Client: The target is a DUF2922 domain-containing protein from Salinicoccus.

Target sequence: MEKRLVVVFNTDANRRFTMNFRNPDEGLTETELLEAADKLIASNALDPTQGKPVNVESAKVVSTETQIII

Starting minibinder: SEEELKQYSPAEIREISQKALSLLEGLLILESAEARRDRAILRDFLLNQMPAKYRPVATVTIRRWMRERFGEENQ

Predicted structure:
């Protein structure tokens, strides 16, 4: 089973910017997520065409399971 | 590379290094302990999040951080 953390940011251009993270930490809390998001935003290292991220719109963990039949 | 760093001023190196370290701190909170121990995967993921113009400085910064944190004997 493979997990991805999908975080959607609101931008200063009133748009959305999505990041995907592999292997999210098990037991990741809302507080830890928001702390990490604040660090990503404050870093100013991200330069998405959608605009500068300013806060988190949503975050979810997506689990993908592959069954090999043959 | 060190030669690529010569095209940057000291102020630019400091600013980009701070950006790379701040981004790394956020990523370390989000990623599993197992993923954090795979230095090449973490480095490559972080570099792909940054504009290409930052990558020469960010690469050196991340490698130095990993060396200081894990020691040269662990590299």
């Amino acid at each position: 089973m493979e997990k991805r953390l999908v975080v959607v940011f609101n931008t200063d251009a009133n748009r959305r910017f999505t990041m995907n993270f592999r292997n999210p930490d098990e037991g990741l809390t809302e507080t830890e997520l928001l702390e990490a998001a604040d660090k990503l935003i404050a870093s100013n290292a991200l330069d998405p065409t959608q605009g500068k991220p300013v806060n988190v719109e949503s975050a979810k963990v997506v689990s993908t399971e592959t069954q090999i039949i043959i | 590379s060190e030669e690529e760093l010569k095209q940057y001023s000291p102020a630019e190196i400091r600013e980009i290094s701070q950006k790379a370290l701040s981004l790394l701190e956020g990523l370390l909170i989000l990623e599993s302990a197992e993923a954090r121990r795979d230095r090449a995967i973490l480095r490559d993921f972080l570099l792909n999040q940054m504009p290409a113009k930052y990558r020469p400085v960010a690469t050196v910064t991340i490698r130095r951080w990993m060396r200081e944190r894990f020691g040269e004997e662990n590299q």

Consultant: Every structure and binding effect discussed here is a computed prediction rather than a measurement.

Client: The first mutant is L23R. The binder's L23 rests against the target's L40, A45 and L46. What happens?

Consultant: The swap is predicted to weaken binding, and the binder has no reliable placement on the target. A charged side chain probably suits this nonpolar patch poorly. The starting sequence remains the working design.

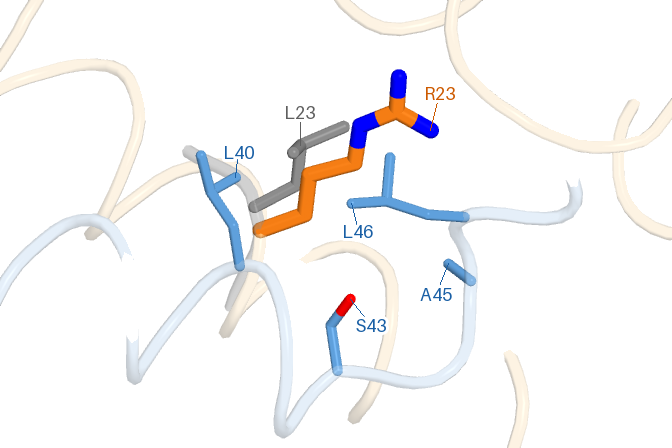
Binder swap L23R near target L40, S43, A45 and L46, with the old side chain gray, the new one orange and target residues blue. Only one of the repeated predictions is pictured each time, with dashes for its possible hydrogen bonds; the discussion ignores those that don't recur across predictions.

Client: What about L23E, which offers that patch the opposite charge?

Consultant: Predicted affinity falls, and the binding arrangement is again uncertain. Since both charges lose, the likely cost is stripping water from a charged group, whatever its sign. L23 stays.

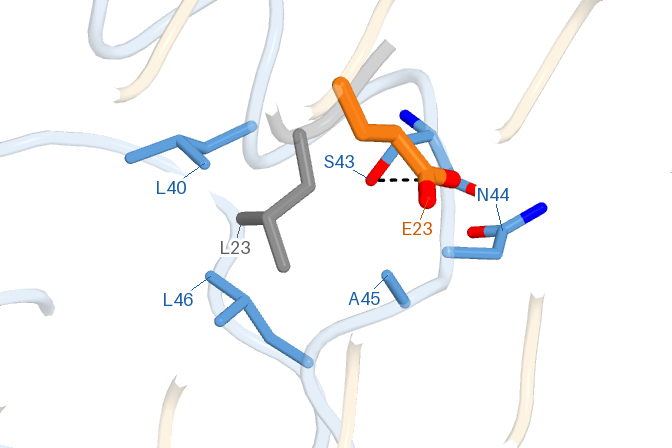
Binder swap L23E with target L40, S43, N44, A45 and L46.

Client: In binder helix 4, I41 just grazes the target's R22. How does I41A fare?

Consultant: It is predicted to bind better and becomes the working design. The alanine makes no lasting contact with the target, so the contacts leave the gain unexplained.

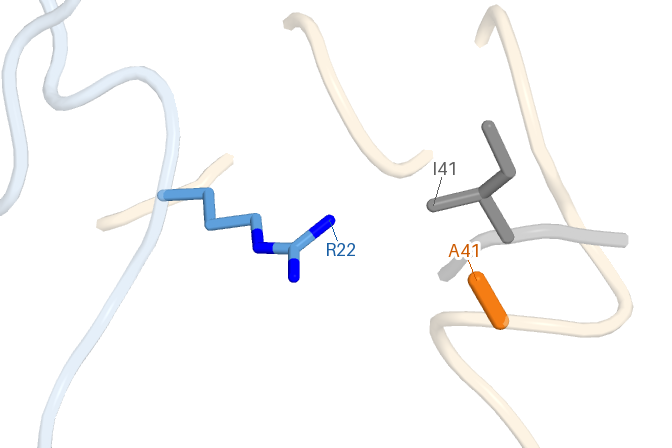
Binder swap I41A beside target R22.

Client: And R43L, in the same helix, where the arginine has no stable contact with the target?

Consultant: Predicted affinity rises, and the swap is kept. The leucine doesn't engage the target either. An effect on the binder's own fold is possible, but that is conjecture.

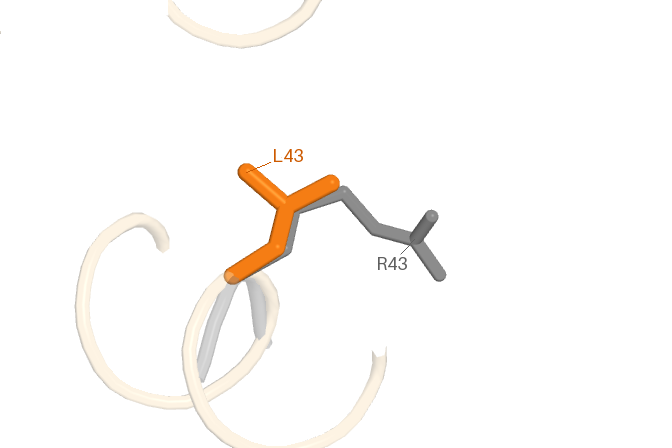
Binder swap R43L, with no target residue near enough to draw.

Client: L30, in binder helix 2, nestles among the target's L5, F21, L28 and A36, and its backbone hydrogen-bonds to that of target D25. What does L30Q do?

Consultant: It is predicted to weaken binding greatly, and no dependable model of the complex emerges. Those side chains form a hydrophobic pocket, where a buried amide would probably lack hydrogen-bond partners. The leucine stays.

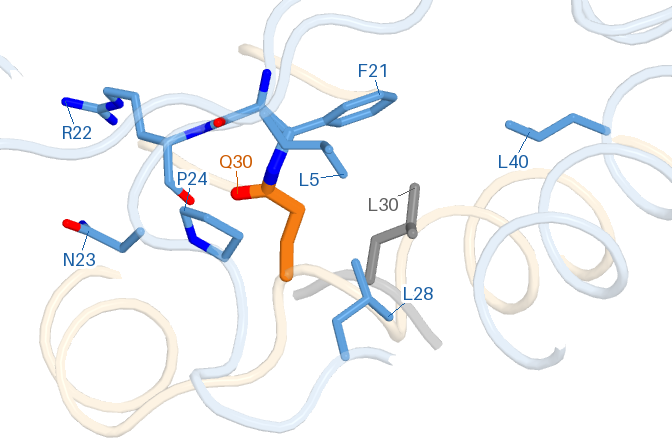
Binder swap L30Q with target L5, F21, R22, N23, P24, L28 and L40.

Client: One turn earlier, the binder's L27 lies against target F21 and L40. How about L27I?

Consultant: This mutant scores above the working design and replaces it. Isoleucine only brushes those two residues, while binder L30 gains contact with target L33. The different branching may let the helix settle better around L30.

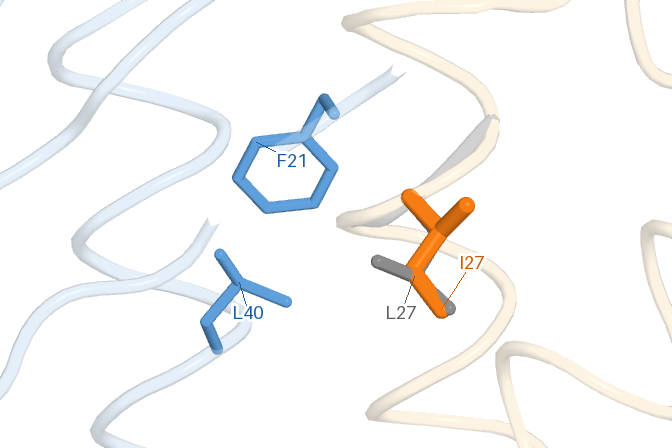
Binder swap L27I with target F21 and L40.

Client: P51 sits in a binder loop, against the target's D47. What comes of P51F?

Consultant: It is predicted to bind worse, so proline stays. The phenylalanine reaches target A45 as well as D47, but binder K19 loses its packing against target N44 and A45. The larger ring may make its contact at the lysine's expense.

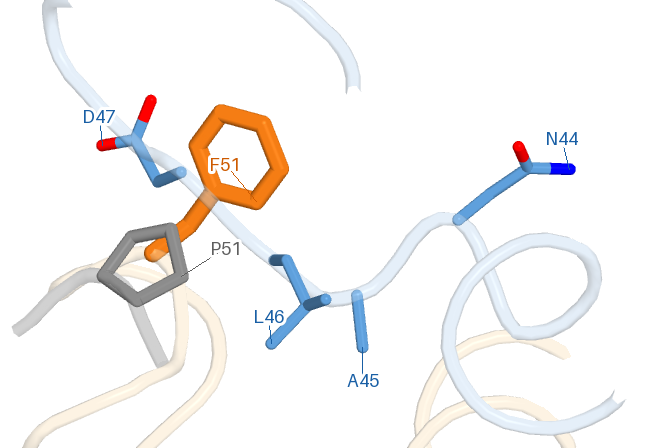
Binder swap P51F with target N44, A45, L46 and D47.

Client: Another binder loop residue, E31, lightly touches target F21, R22, N23 and D25. What about E31Q?

Consultant: The swap is predicted to strengthen binding and is carried forward. Glutamine skims target N23, P24 and D25. Binder S32 and A33 give up hydrogen bonds to target D25, and S32 bonds to the backbone of target N23 instead. Removing a negative charge near that aspartate plausibly eases repulsion.

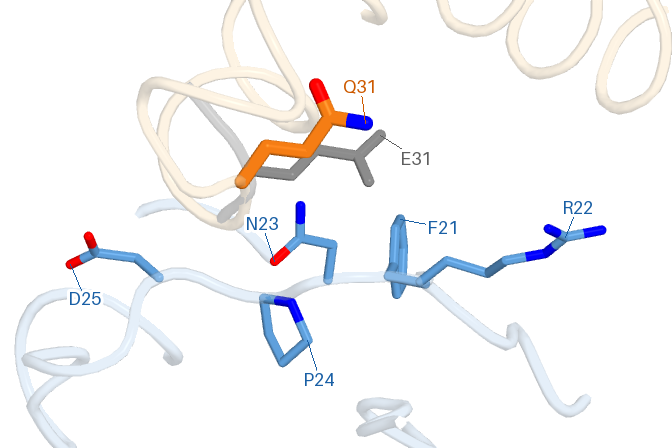
Binder swap E31Q with target F21, R22, N23, P24 and D25.

Client: Next is K19M/Y54H/T59R. Binder K19 leans on target N44 and A45 and hydrogen-bonds to the N44 backbone. Y54 and T59, in binder helix 5, have no regular target partner.

Consultant: Predicted affinity rises, and all three swaps enter the working design. Methionine keeps the packing without the hydrogen bond, while H54 and R59 form no persistent contacts. Because the swaps arrive together, none can be credited alone.

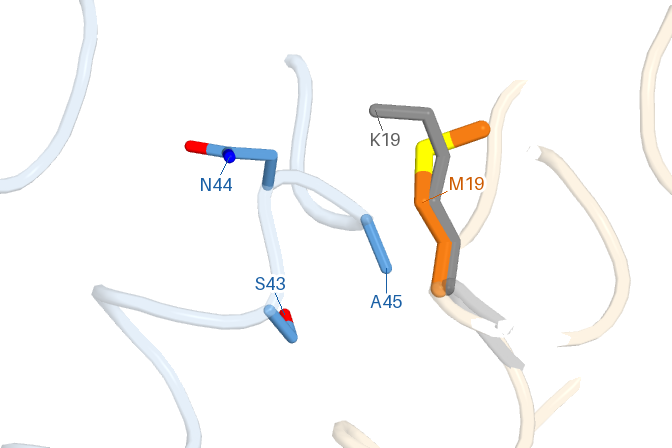
Binder swap K19M with target S43, N44 and A45.

Client: What of M19K/A41I/N48D? The binder's M19 touches target N44 and A45, while its A41 and N48 have no steady hold on the target.

Consultant: Predicted affinity is about unchanged, so the working design stands. Lysine covers the same pair, I41 grazes target R22, and D48 finds no partner. Binder Q31 picks up target F21 and the R22 backbone, while binder S32 switches from target N23 to D25. Contacts can thus rearrange with no net predicted benefit.

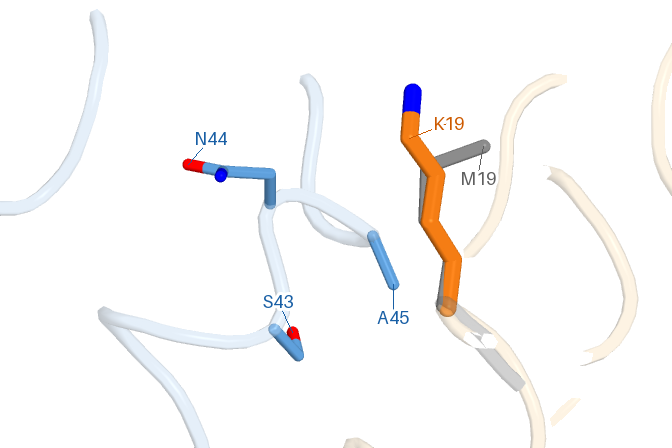
Binder swap M19K with target S43, N44 and A45.

Client: G26, in binder helix 2, makes only faint contact with target A36, K39 and L40. How does G26I do?

Consultant: It scores far below the working design and is dropped. Isoleucine presses against all three, and binder Q31 bonds to the target's R22 backbone. However, binder S22, L23 and E25 lose their packing with target S43, A45 and K39, respectively. Glycine probably lets the two helices lie close, and a bulky side chain wedges them apart.

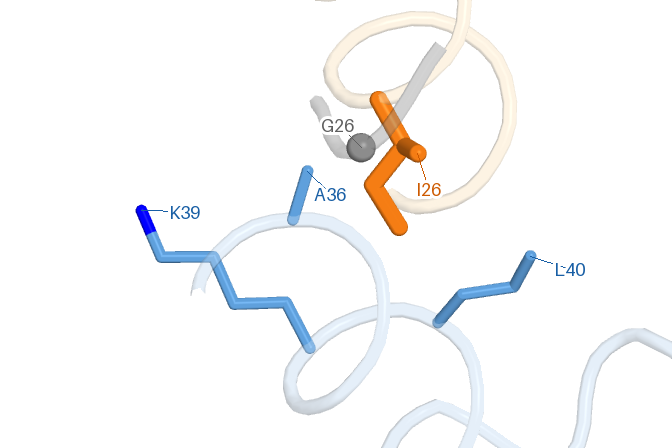
Binder swap G26I with target A36, K39 and L40.

Client: The binder's L23 now contacts target A45 and L46. What happens with L23A?

Consultant: It is predicted to bind about equally well, and the working design is unchanged. Alanine only just reaches target L40, S43 and A45, while binder F45 gains contact with the target's M19. Leucine's bulk seems dispensable, which suggests that arginine and glutamate suffer from their charge more than from the loss of leucine.

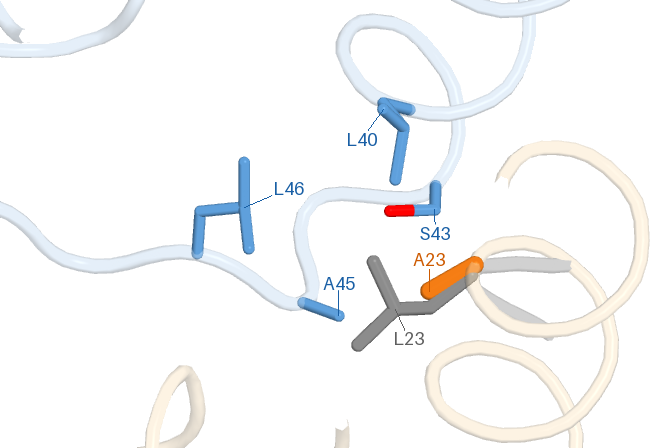
Binder swap L23A with target L40, S43, A45 and L46.

Client: And P10E, early in binder helix 2, where the proline makes no sustained target contact?

Consultant: Predicted affinity holds roughly level, and the swap is not adopted. Glutamate also stays off the interface, which may be why it matters little, although binder F45 again picks up target M19.

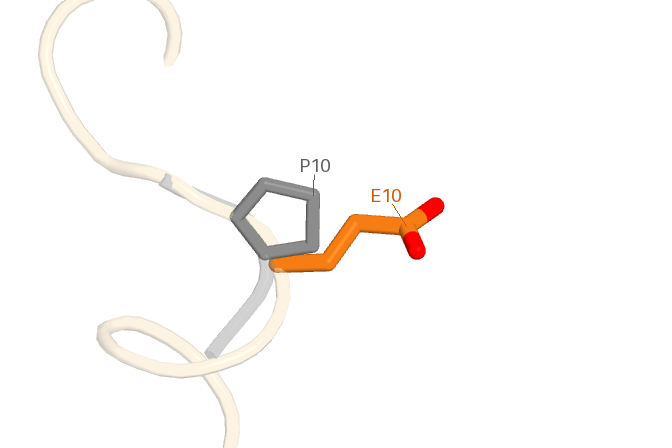
Binder swap P10E, with no target residue within drawing range.

Client: How about S22E/L23T/Q49L? Binder S22 rests on target S43, L23 on target A45 and L46, and Q49 on target M19.

Consultant: This mutant is predicted to bind worse and is set aside. E22 still meets target S43, T23 hydrogen-bonds to that serine, and L49 touches target M19 and L46. Binder Q31 gains target F21 and R22, binder S32 moves from target N23 to D25, and binder F45 loses target N20. Added polarity beside the nonpolar patch may be costly, but no single swap can be blamed.

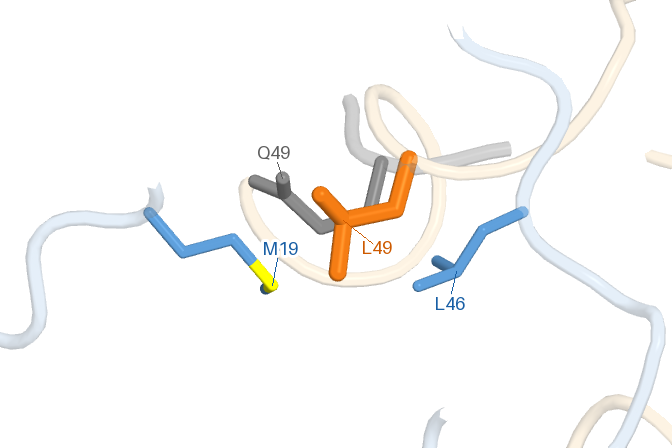
Binder swap Q49L with target M19 and L46.

Client: Consider M19K/L23A/A40E/A52P. Binder M19 sits against target N44 and A45, and L23 against target A45 and L46. The binder's A40 and A52 have no consistent target contacts.

Consultant: Together they are predicted to strengthen binding, giving a new working design. K19 retains the methionine's partners, A23 makes only light contact, and E40 and P52 make none that lasts. Binder I27 now packs against target L40, and binder Q31 engages target F21 and the R22 backbone. Meanwhile, binder L30 loses target L33, and binder S32 loses its bonds to target N23. L23A alone is about neutral, so the gain presumably involves the other swaps or the combination.

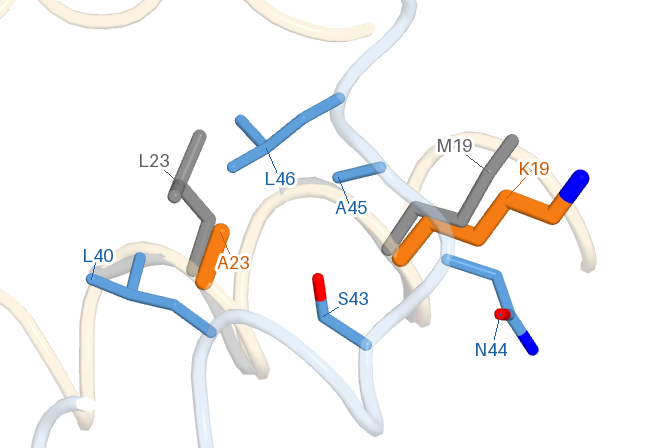
Binder swaps M19K/L23A with target L40, S43, N44, A45 and L46.

Client: What does L30M do? The binder's leucine still sits among target L5, F21, L28 and A36, with its backbone bond to target D25.

Consultant: Predicted affinity falls sharply, so leucine is retained. Methionine keeps all those contacts and adds target A37. Elsewhere, binder I27 gains target F21 and binder S32 bonds to target N23, but binder I29 loses target E35 and binder Q31 loses target F21 and R22. The longer, more flexible chain may unsettle its neighbours, though the contacts hardly explain so large a drop. Taken with L30Q, this suggests that the pocket selects for leucine's shape as well as its nonpolar character.

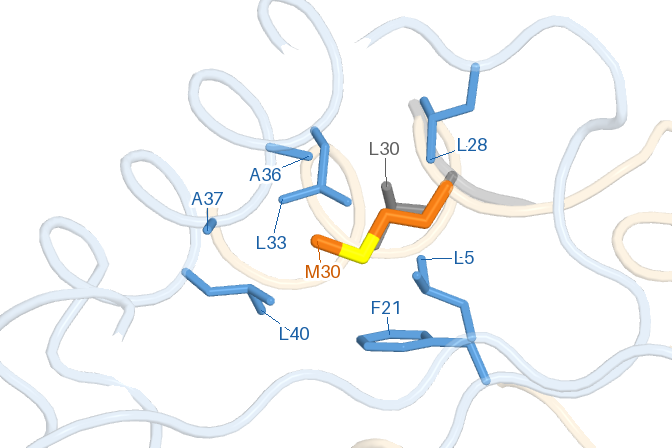
Binder swap L30M with target L5, F21, L28, L33, A36, A37 and L40.

Client: Which design comes out best overall?

Consultant: The one carrying L23A/L27I/E31Q/A40E/I41A/R43L/A52P/Y54H/T59R relative to the start. It is predicted to bind far better than the starting design, and its interface is modelled with confidence.

Final sequence: SEEELKQYSPAEIREISQKALSALEGILILQSAEARRDREALLDFLLNQMPPKHRPVARVTIRRWMRERFGEENQ

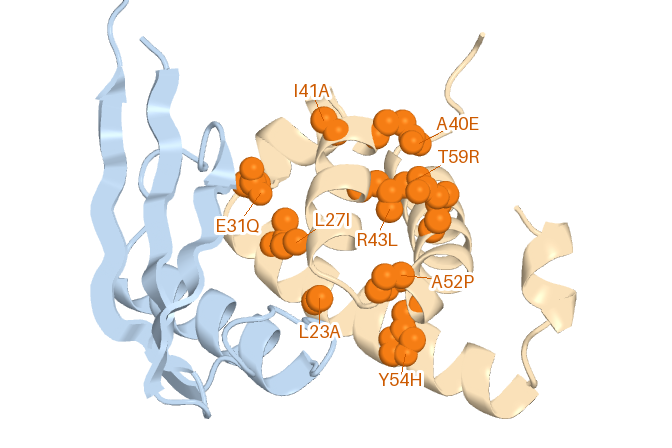
The whole final complex, with the target pale blue, the binder pale orange and side chains that differ from the start as orange spheres.

Client: So what does this target want from a binder?

Consultant: The predictions favor a closely fitting binder helix 2, with leucine at 30 in the pocket of target L5, F21, L28 and A36, and glycine at 26 where the helices meet. Isoleucine suits 27, against target L40, and position 23 accepts leucine or alanine. Lysine or methionine at 19 covers target N44 and A45. In the loop after this helix, neutral glutamine is preferred to glutamate at 31.

Other modelled contacts involve residues never swapped on their own, so their requirements are less certain. Binder I29 lies across target E32, E35, A36 and K39, binder E25 forms a salt bridge with that lysine, and binder S22 meets target S43. Binder residues 32 to 34 hydrogen-bond to the target's loop at N23 and D25. The binder's aromatic F45 covers target M19, N20 and F21, and its residues 49 to 51 meet target A45 and D47.

The predictions argue against charge at binder position 23, phenylalanine for proline at 51 and, most strongly, isoleucine's bulk at 26 or glutamine or methionine at 30. They also favor alanine at 41 and leucine at 43, although neither holds on to the target, so extra contact alone is a poor guide to predicted affinity.